Designing a minibinder for a Diaporthe velvet domain protein

The target is a velvet domain-containing protein from the fungus Diaporthe, and the sequence used may be just one domain of it.

Target sequence: MVSVTYAQTSSSEVHIVVQPPQRVRARRRLVPPLVARTDSPQLLEAFLNGTKHIYATLALTASNGFDDATYNLTGTFSVSGQGVNSYPRGSKKKGGGSSSSSQTPHQWIYFVFPGLGIREPGLYTFTVFINALDYSTKSLTVLCDKASRTFNVVYEAEPPGKPSPEEQAILEDLRNNNLYDP

The site is formed mostly by beta strands, with neighbouring loops, and mixes hydrophobic, polar and charged side chains. Facing it is a 65-residue minibinder with two helices.

Starting design: MEIRRNMTRREIKRAIIRLRVALVAYQDMLEEEEKEKDPDPEKAEFLQEMIQELIRLIRELQKML

The predicted pose of the binder on its target:
């Protein structure tokens, strides 16, 4: 017997850290990819001990957030979570012979959506849904969701502008961890 | 989640979107499992059952619109 459960808890546990550009060319690969992440303790525990498959799914909606436009979406819009450990920036090893410190990295689950495309012009948002699948109990839980900024899809657009410095840092970290290939 | 009889039209549309996205994900997982060199028949059966349940739930929600 299978079950589907929706838990509508706070969306503050999911962050879209690389947003779609404000203007996107129709029928072209979305660059940079959409990226979300979570550090939810419940999700991390299940992910790290292997009890559940943590994955993200993506919907495309009209800018009002309610009209489903996912049939216009192409590419891979279901992705497994990937574990990433982040170390605080600027940490220095302290000198001093009698003391030692260990830094526990901050643990994330990243969801990278490469190769997305949108067929038709319009004003849209992405919604990222985080899912936990438990094969032993035959259950799916949709845990939380997060909407992207509104963006405009057009037939003729100049190349998108550069990502923000924060987004560039995220993309570089993912590239260095072999989770993003431009 | 249980379908409630007092859901608003907006709640129903939102739920349909969530279920359709899950349906596509399960269909993709099933396709990937069937391409595996050594497919797991229990996983495939589970995915097929989940797909059928999602289709049923979507139909019930659509009737409420």
């Amino acid at each position: 017997m299978v079950s589907v459960t929706y838990a509508q808890t706070s969306s503050s546990e999911v962050h879209i850290v690389v947003q779609p550009p404000q203007r996107v060319r129709a029928r072209r690969r979305l660059v940079p990819p959409l990226v979300a992440r979570t550090d939810s303790p419940q999700l991390l525990e299940a992910f790290l001990n292997g009890t559940k498959h943590i994955y993200a799914t993506l919907a495309l909606t009209a800018s009002n957030g309610f009209d489903d436009a996912t049939y216009n979406l192409t590419g891979t819009f279901s992705v497994s979570g990937q574990g990433v450990n982040s170390y605080p920036r600027g940490s220095k090893k302290k000198g001093g012979g009698s003391s030692s410190s260990s830094q526990t990295p901050h643990q994330w689950i990243y969801f990278v959506f490469p190769g997305l495309g949108i067929r038709e012009p319009g004003l849209y948002t992405f919604t990222v849904f985080i899912n936990a699948l438990d094969y032993s109990t035959k259950s799916l839980t949709v845990l939380c969701d997060k909407a992207s900024r509104t963006f405009n899809v057009v037939y003729e657009a100049e190349p998108p502008g550069k990502p923000s410095p924060e987004e560039q840092a995220i993309l570089e970290d993912l590239r260095n961890n072999n989770l993003y290939d431009p | 989640m249980e379908i409630r009889r007092n859901m608003t039209r907006r709640e129903i549309k939102r739920a349909i979107i969530r279920l359709r996205v899950a349906l596509v994900a399960y269909q993709d997982m099933l396709e990937e499992e069937e391409k595996e060199k050594d497919p797991d028949p229990e996983k495939a059966e589970f995915l097929q059952e989940m797909i059928q349940e999602l289709i049923r739930l979507i139909r019930e929600l659509q009737k409420m619109l």

All structures and binding effects described here are computed predictions, not measurements. Each round edits the working design, the best binder so far, and is compared with it.

Round 1. What happens when valine 21 to tryptophan is combined with valine 24 to histidine in the first helix?

Prediction: The edits weaken binding in the model and are dropped. The binder's Val21 sits against the target's Thr57, Leu58, Ala59 and Phe129, while its Val24 only grazes Phe77. The edited binder cannot be placed reliably. Tryptophan may be too bulky for this snug spot, though the histidine could also contribute.

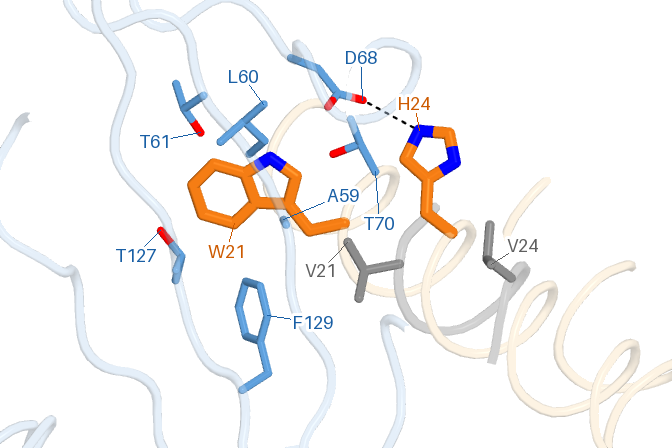
Valine 21 to tryptophan and valine 24 to histidine near the target's Ala59 and Phe129, with old side chains gray, new ones orange and target residues blue. The close-ups each come from a single predicted structure, whose polar contacts are dashed; only those that persist from model to model count as bonds in the text.

Round 2. How does the binder fare with arginine 14 to histidine, arginine 18 to threonine and phenylalanine 46 to glutamate?

Prediction: It is less likely to bind, by the model, so the working design stands. Both first-helix arginines form salt bridges with the target's Asp145, and Phe46, in the binder's second helix, lies against the target's Val2, Leu133, Tyr135 and Lys138. The variant's position is uncertain. Putting a charge in that largely hydrophobic patch may be costly, but the effects cannot be separated.

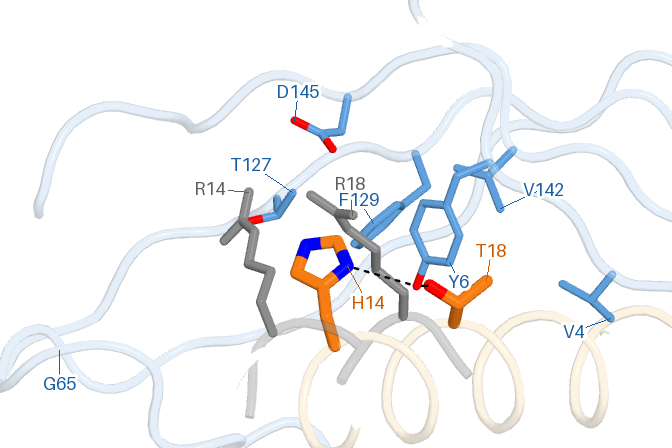
Arginine 18 to threonine and arginine 14 to histidine, with the target's Tyr6, Phe129 and Asp145.

Round 3. What does methionine 50 to lysine do in the second helix?

Prediction: It is deleterious in the model and is discarded. The binder's Met50 nestles against the target's Val2 and Leu140, whereas no dependable complex emerges with lysine. Burying a charge among these hydrophobic side chains is probably unfavorable.

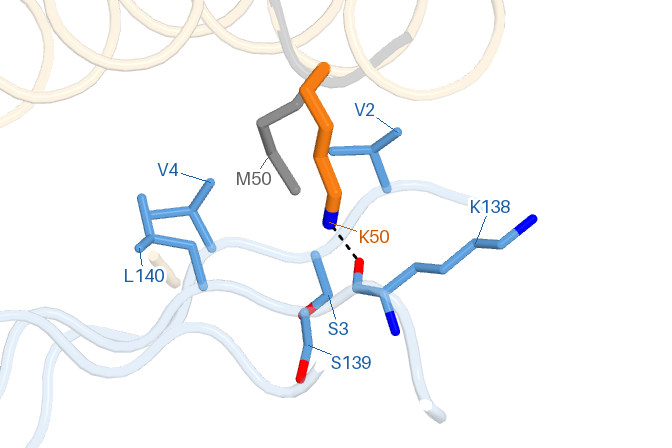
Methionine 50 to lysine, with the target's Val2 and Leu140.

Round 4. What follows from lysine 13 to phenylalanine in the first helix?

Prediction: Binding is expected to weaken, and the lysine stays. It only brushes the target's Phe66, and with phenylalanine the binder has no clear placement. So slight a starting contact does not explain the loss.

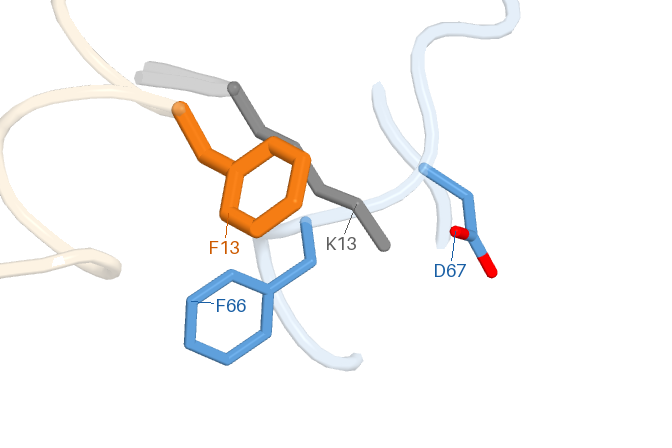
Lysine 13 to phenylalanine, with the target's Phe66 and Asp67.

Round 5. What is the effect of leucine 54 to lysine in the second helix?

Prediction: The model makes this variant less likely to bind, so it is set aside. The binder's Leu54 rests on the target's Val4, and the lysine variant cannot be docked with confidence. Valine offers a charged group no partner, which suggests that this position should stay hydrophobic.

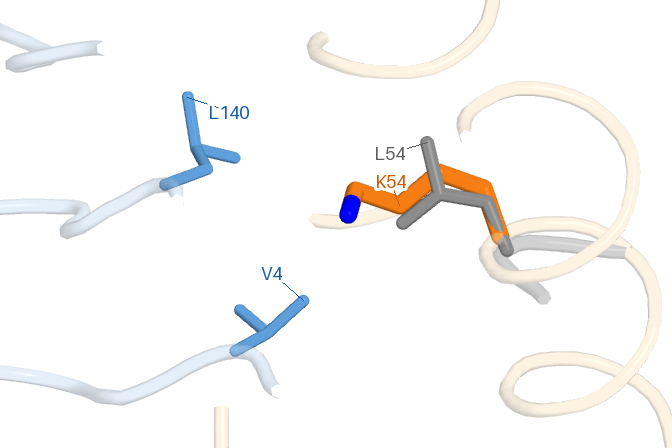
Leucine 54 to lysine, with the target's Val4 and Leu140.

Round 6. How does glutamate 53 to lysine, in the second helix, compare?

Prediction: The edit is predicted to be deleterious and is not kept. The binder's Glu53 leans on the target's Val2, and reversing its charge leaves the binding arrangement unresolved. Since glutamate makes no salt bridge with the target here, the contacts do not reveal why.

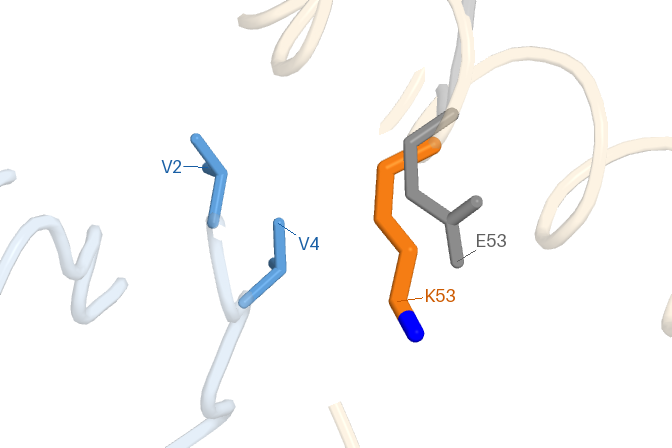
Glutamate 53 to lysine, with the target's Val2 and Val4.

Round 7. What comes of phenylalanine 46 to tyrosine together with methionine 50 to phenylalanine?

Prediction: The pair is about neutral in the model, and the working design is unchanged. The binder's Tyr46 keeps only the contact with the target's Lys138, while its Phe50 spreads across Val2, Leu133, Lys138, Ser139 and Leu140. One ring seems to cover much of what the other gives up.

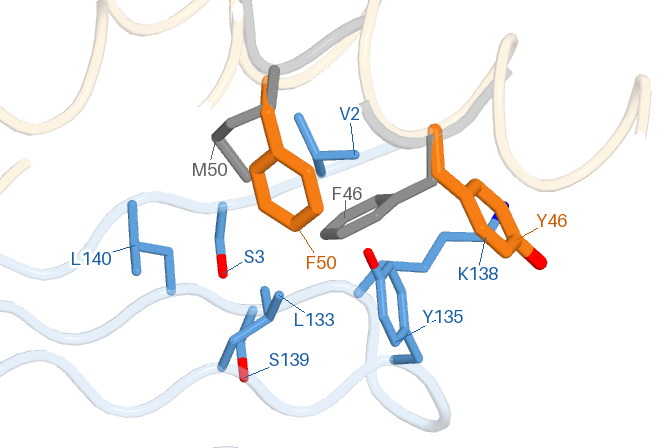
Methionine 50 to phenylalanine and phenylalanine 46 to tyrosine, with the target's Val2, Leu133, Lys138 and Leu140.

Round 8. What happens with isoleucine 17 to alanine in the first helix?

Prediction: Modelled binding weakens, so isoleucine is retained. It presses against the target's Asp68, and the alanine variant finds no convincing fit. A lone methyl group probably leaves too much of this space empty.

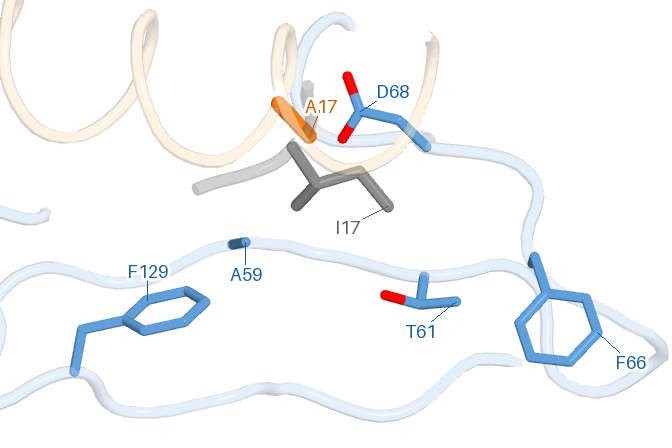
Isoleucine 17 to alanine, with the target's Asp68 and Phe129.

Round 9. How does the binder respond to arginine 20 to threonine in the first helix?

Prediction: It becomes less likely to bind, by the model, and the edit is dropped. The binder's Arg20 forms a salt bridge with the target's Asp68, while the variant cannot be positioned reliably. Short, uncharged threonine cannot reproduce that pairing, which plausibly accounts for the loss.

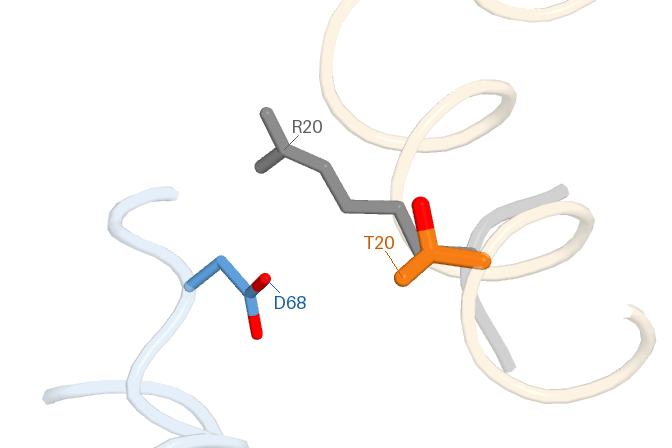
Arginine 20 to threonine, with the target's Asp68.

Round 10. What results from tyrosine 26 to lysine, glutamate 49 to proline and glutamate 53 to serine?

Prediction: Together they are predicted to weaken binding, and none is kept. Tyr26, in the binder's first helix, lies on the target's Leu133 and Leu140, and both glutamates touch its Val2. No trustworthy complex results. Lysine may suit the leucines poorly and proline may distort the second helix, but neither is tested alone.

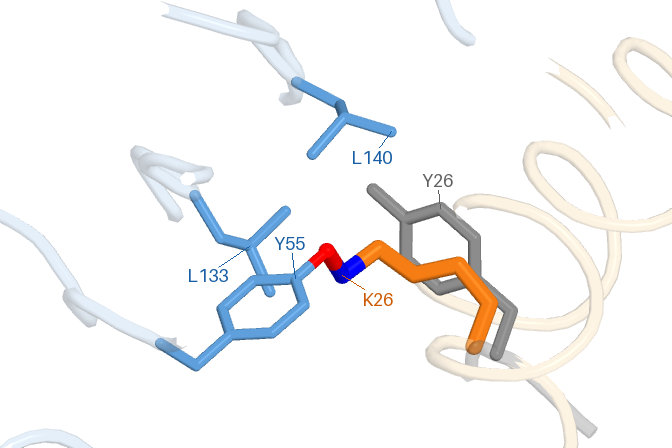
Tyrosine 26 to lysine, with the target's Tyr55, Leu133 and Leu140.

Round 11. What does arginine 18 to histidine do in the first helix?

Prediction: It is beneficial in the model and enters the working design. Like the arginine, the binder's His18 meets the target's Tyr6 and Phe129. It gives up the salt bridge to Asp145 but adds a contact with Val142 and a hydrogen bond to Asn131. A more compact residue may fit better beside these aromatic rings.

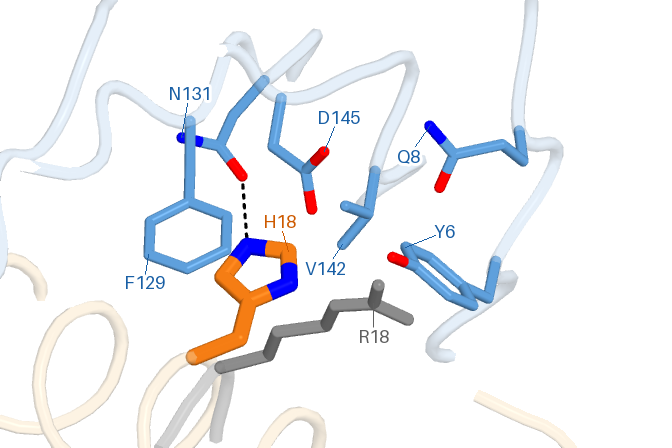
Arginine 18 to histidine, with the target's Tyr6, Phe129, Asn131, Val142 and Asp145.

Round 12. What is the effect of arginine 14 to threonine with lysine 43 to tryptophan?

Prediction: The variant is far less likely to bind, by the model, and is discarded. The binder's Arg14 pairs with the target's Asp145, and Lys43, in its second helix, lies along the target's Tyr135. After the edits, its placement is unclear. Leaving Asp145 without a partner may matter, as may the bulk of tryptophan.

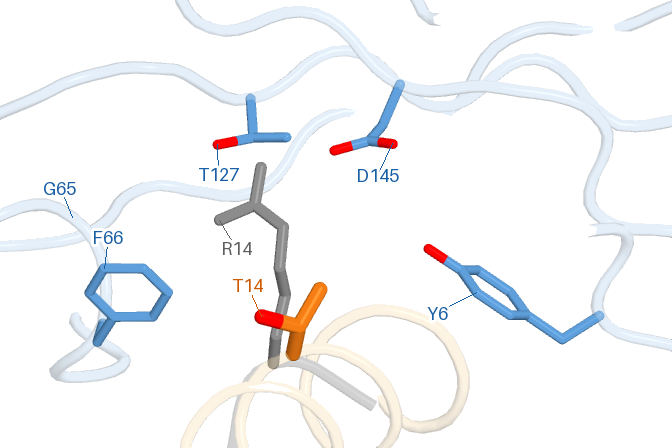
Arginine 14 to threonine, with the target's Tyr6, Phe66 and Asp145.

Round 13. How do methionine 1 to phenylalanine, tyrosine 26 to asparagine and methionine 50 to isoleucine fare together?

Prediction: They are expected to strengthen binding, and all are carried forward. At the binder's N-terminus, Phe1 preserves the backbone hydrogen bond to the target's Val4 and the packing with Val4 and Tyr6. Its Asn26 trades contact with the target's Leu133 and Leu140 for a hydrogen bond to Tyr55, and its Ile50 still covers Val2 and Leu140. Added contacts include the binder's Met29 with the target's His53. The helices may seat more closely, but no single edit can be credited.

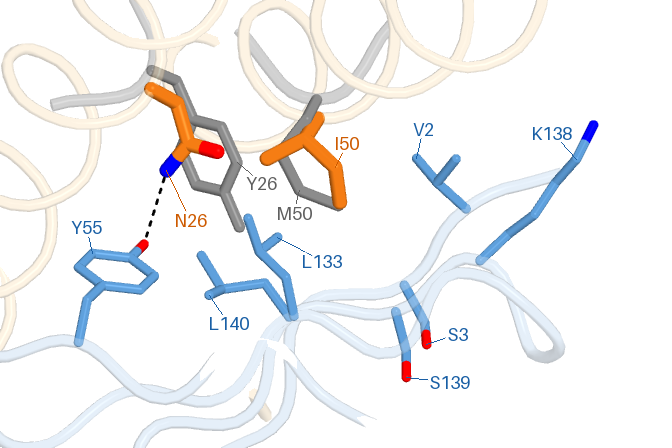
Methionine 50 to isoleucine and tyrosine 26 to asparagine, with the target's Val2, Tyr55, Leu133 and Leu140.

Round 14. What follows from asparagine 26 to arginine?

Prediction: Computed binding weakens, so asparagine remains. The hydrogen bond to the target's Tyr55 disappears, and arginine merely skims Tyr55, Ser78, Leu133 and Leu140. The binder's Val21 gains the target's Leu58, but it and Ile17 lose Phe129, and the binder's Met29 loses the target's His53. The long, charged side chain may shift the first helix.

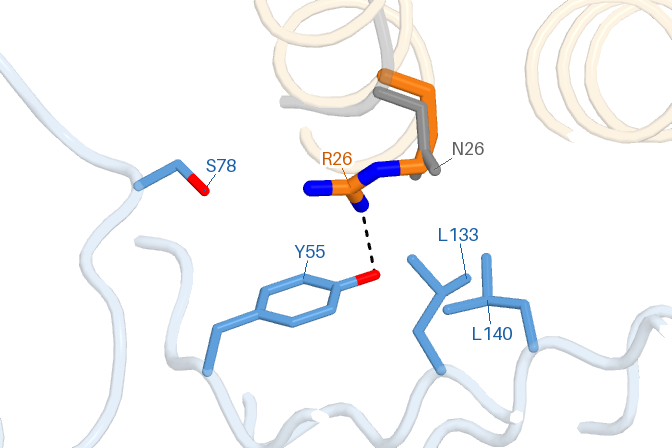
Asparagine 26 to arginine, with the target's Tyr55, Ser78, Leu133 and Leu140.

Round 15. What happens with histidine 18 to alanine?

Prediction: The edit is predicted to strengthen binding greatly and joins the working design. The binder's Ala18 still touches the target's Tyr6 and Phe129, though the Val142 contact and Asn131 hydrogen bond are gone. The binder's Ala15 now reaches Tyr6 too. The progression from arginine through histidine to alanine suggests that a close approach matters more here than polar bonds. Threonine is also small, but its round included other edits.

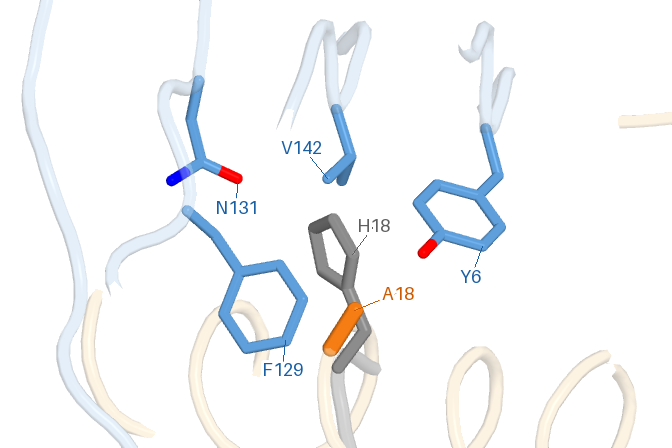
Histidine 18 to alanine, with the target's Tyr6, Phe129, Asn131 and Val142.

Round 16. How does arginine 10 to glutamate, in the first helix, compare?

Prediction: Modelled binding is essentially unchanged, and arginine stays. Either side chain lies against the target's Phe66, so the contact probably depends more on their carbon chains than on charge.

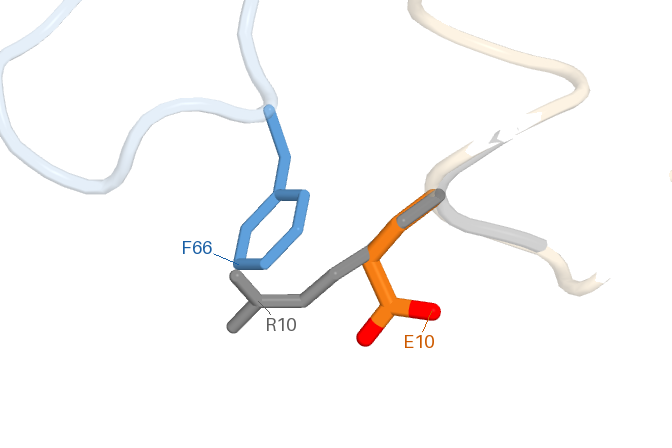
Arginine 10 to glutamate, with the target's Phe66.

Round 17. What comes of arginine 14 to histidine with leucine 57 to glycine?

Prediction: The binder is more likely to bind, by the model, and both edits are adopted. Its His14 replaces the salt bridge to the target's Asp145 with a hydrogen bond and also meets Phe129. In the second helix, the binder's Leu57 touches the target's Val4, whereas Gly57 makes no lasting contact. Histidine may help by combining packing with polar bonding, but it is never tested alone, and it also appears in the weaker combination of round 2.

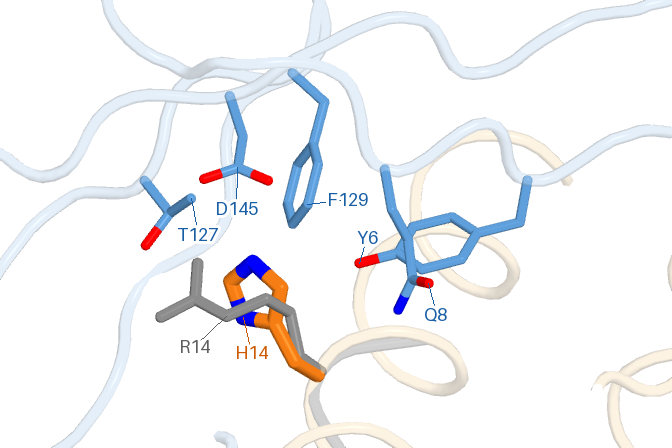
Arginine 14 to histidine, with the target's Tyr6, Phe129 and Asp145.

Round 18. What results from methionine 29 to phenylalanine with glutamate 49 to aspartate?

Prediction: The pair is predicted to be roughly neutral and is not kept. The binder's Phe29 touches the target's His53, Tyr55 and Leu133 as methionine does, and its Asp49 still meets the target's Val2. Similar chemistry and unchanged partners fit the result.

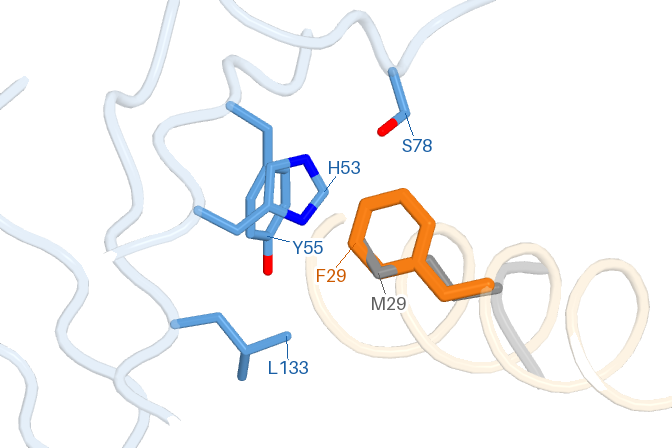
Methionine 29 to phenylalanine, with the target's His53, Tyr55 and Leu133.

The best design overall comes from round 17. It differs from the start at Phe1, His14, Ala18, Asn26, Ile50 and Gly57, has a confidently modelled interface, and is predicted to be far more likely to bind.

Final design: FEIRRNMTRREIKHAIIALRVALVANQDMLEEEEKEKDPDPEKAEFLQEIIQELIRGIRELQKML

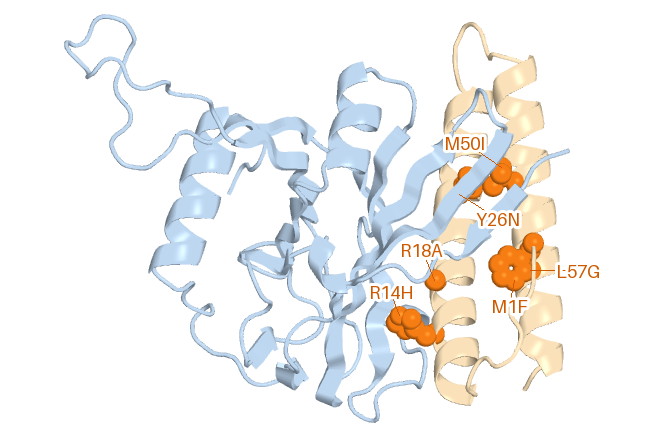
The whole final complex, with the target pale blue, the binder pale orange and side chains that differ from the start as orange spheres.

What does this target want from a binder? In the first helix, the predictions favor tiny alanine at binder position 18, against the target's Tyr6 and Phe129, flanked by isoleucine at 17 and valine at 21. Polar side chains suit specific partners: arginine at 20 for the target's Asp68 and, on evidence from combined edits, histidine at 14 for Asp145 and asparagine at 26 for Tyr55. Methionine or phenylalanine at 29 covers the target's His53, Tyr55 and Leu133.

In the second helix, the predictions favor hydrophobic side chains at binder positions 46, 50 and 54 over the target's Val2, Val4, Leu133 and Leu140. They argue against lysine at binder positions 50, 53 or 54, phenylalanine at 13, arginine at 18 or 26, and shortening the side chains at 17 or 20.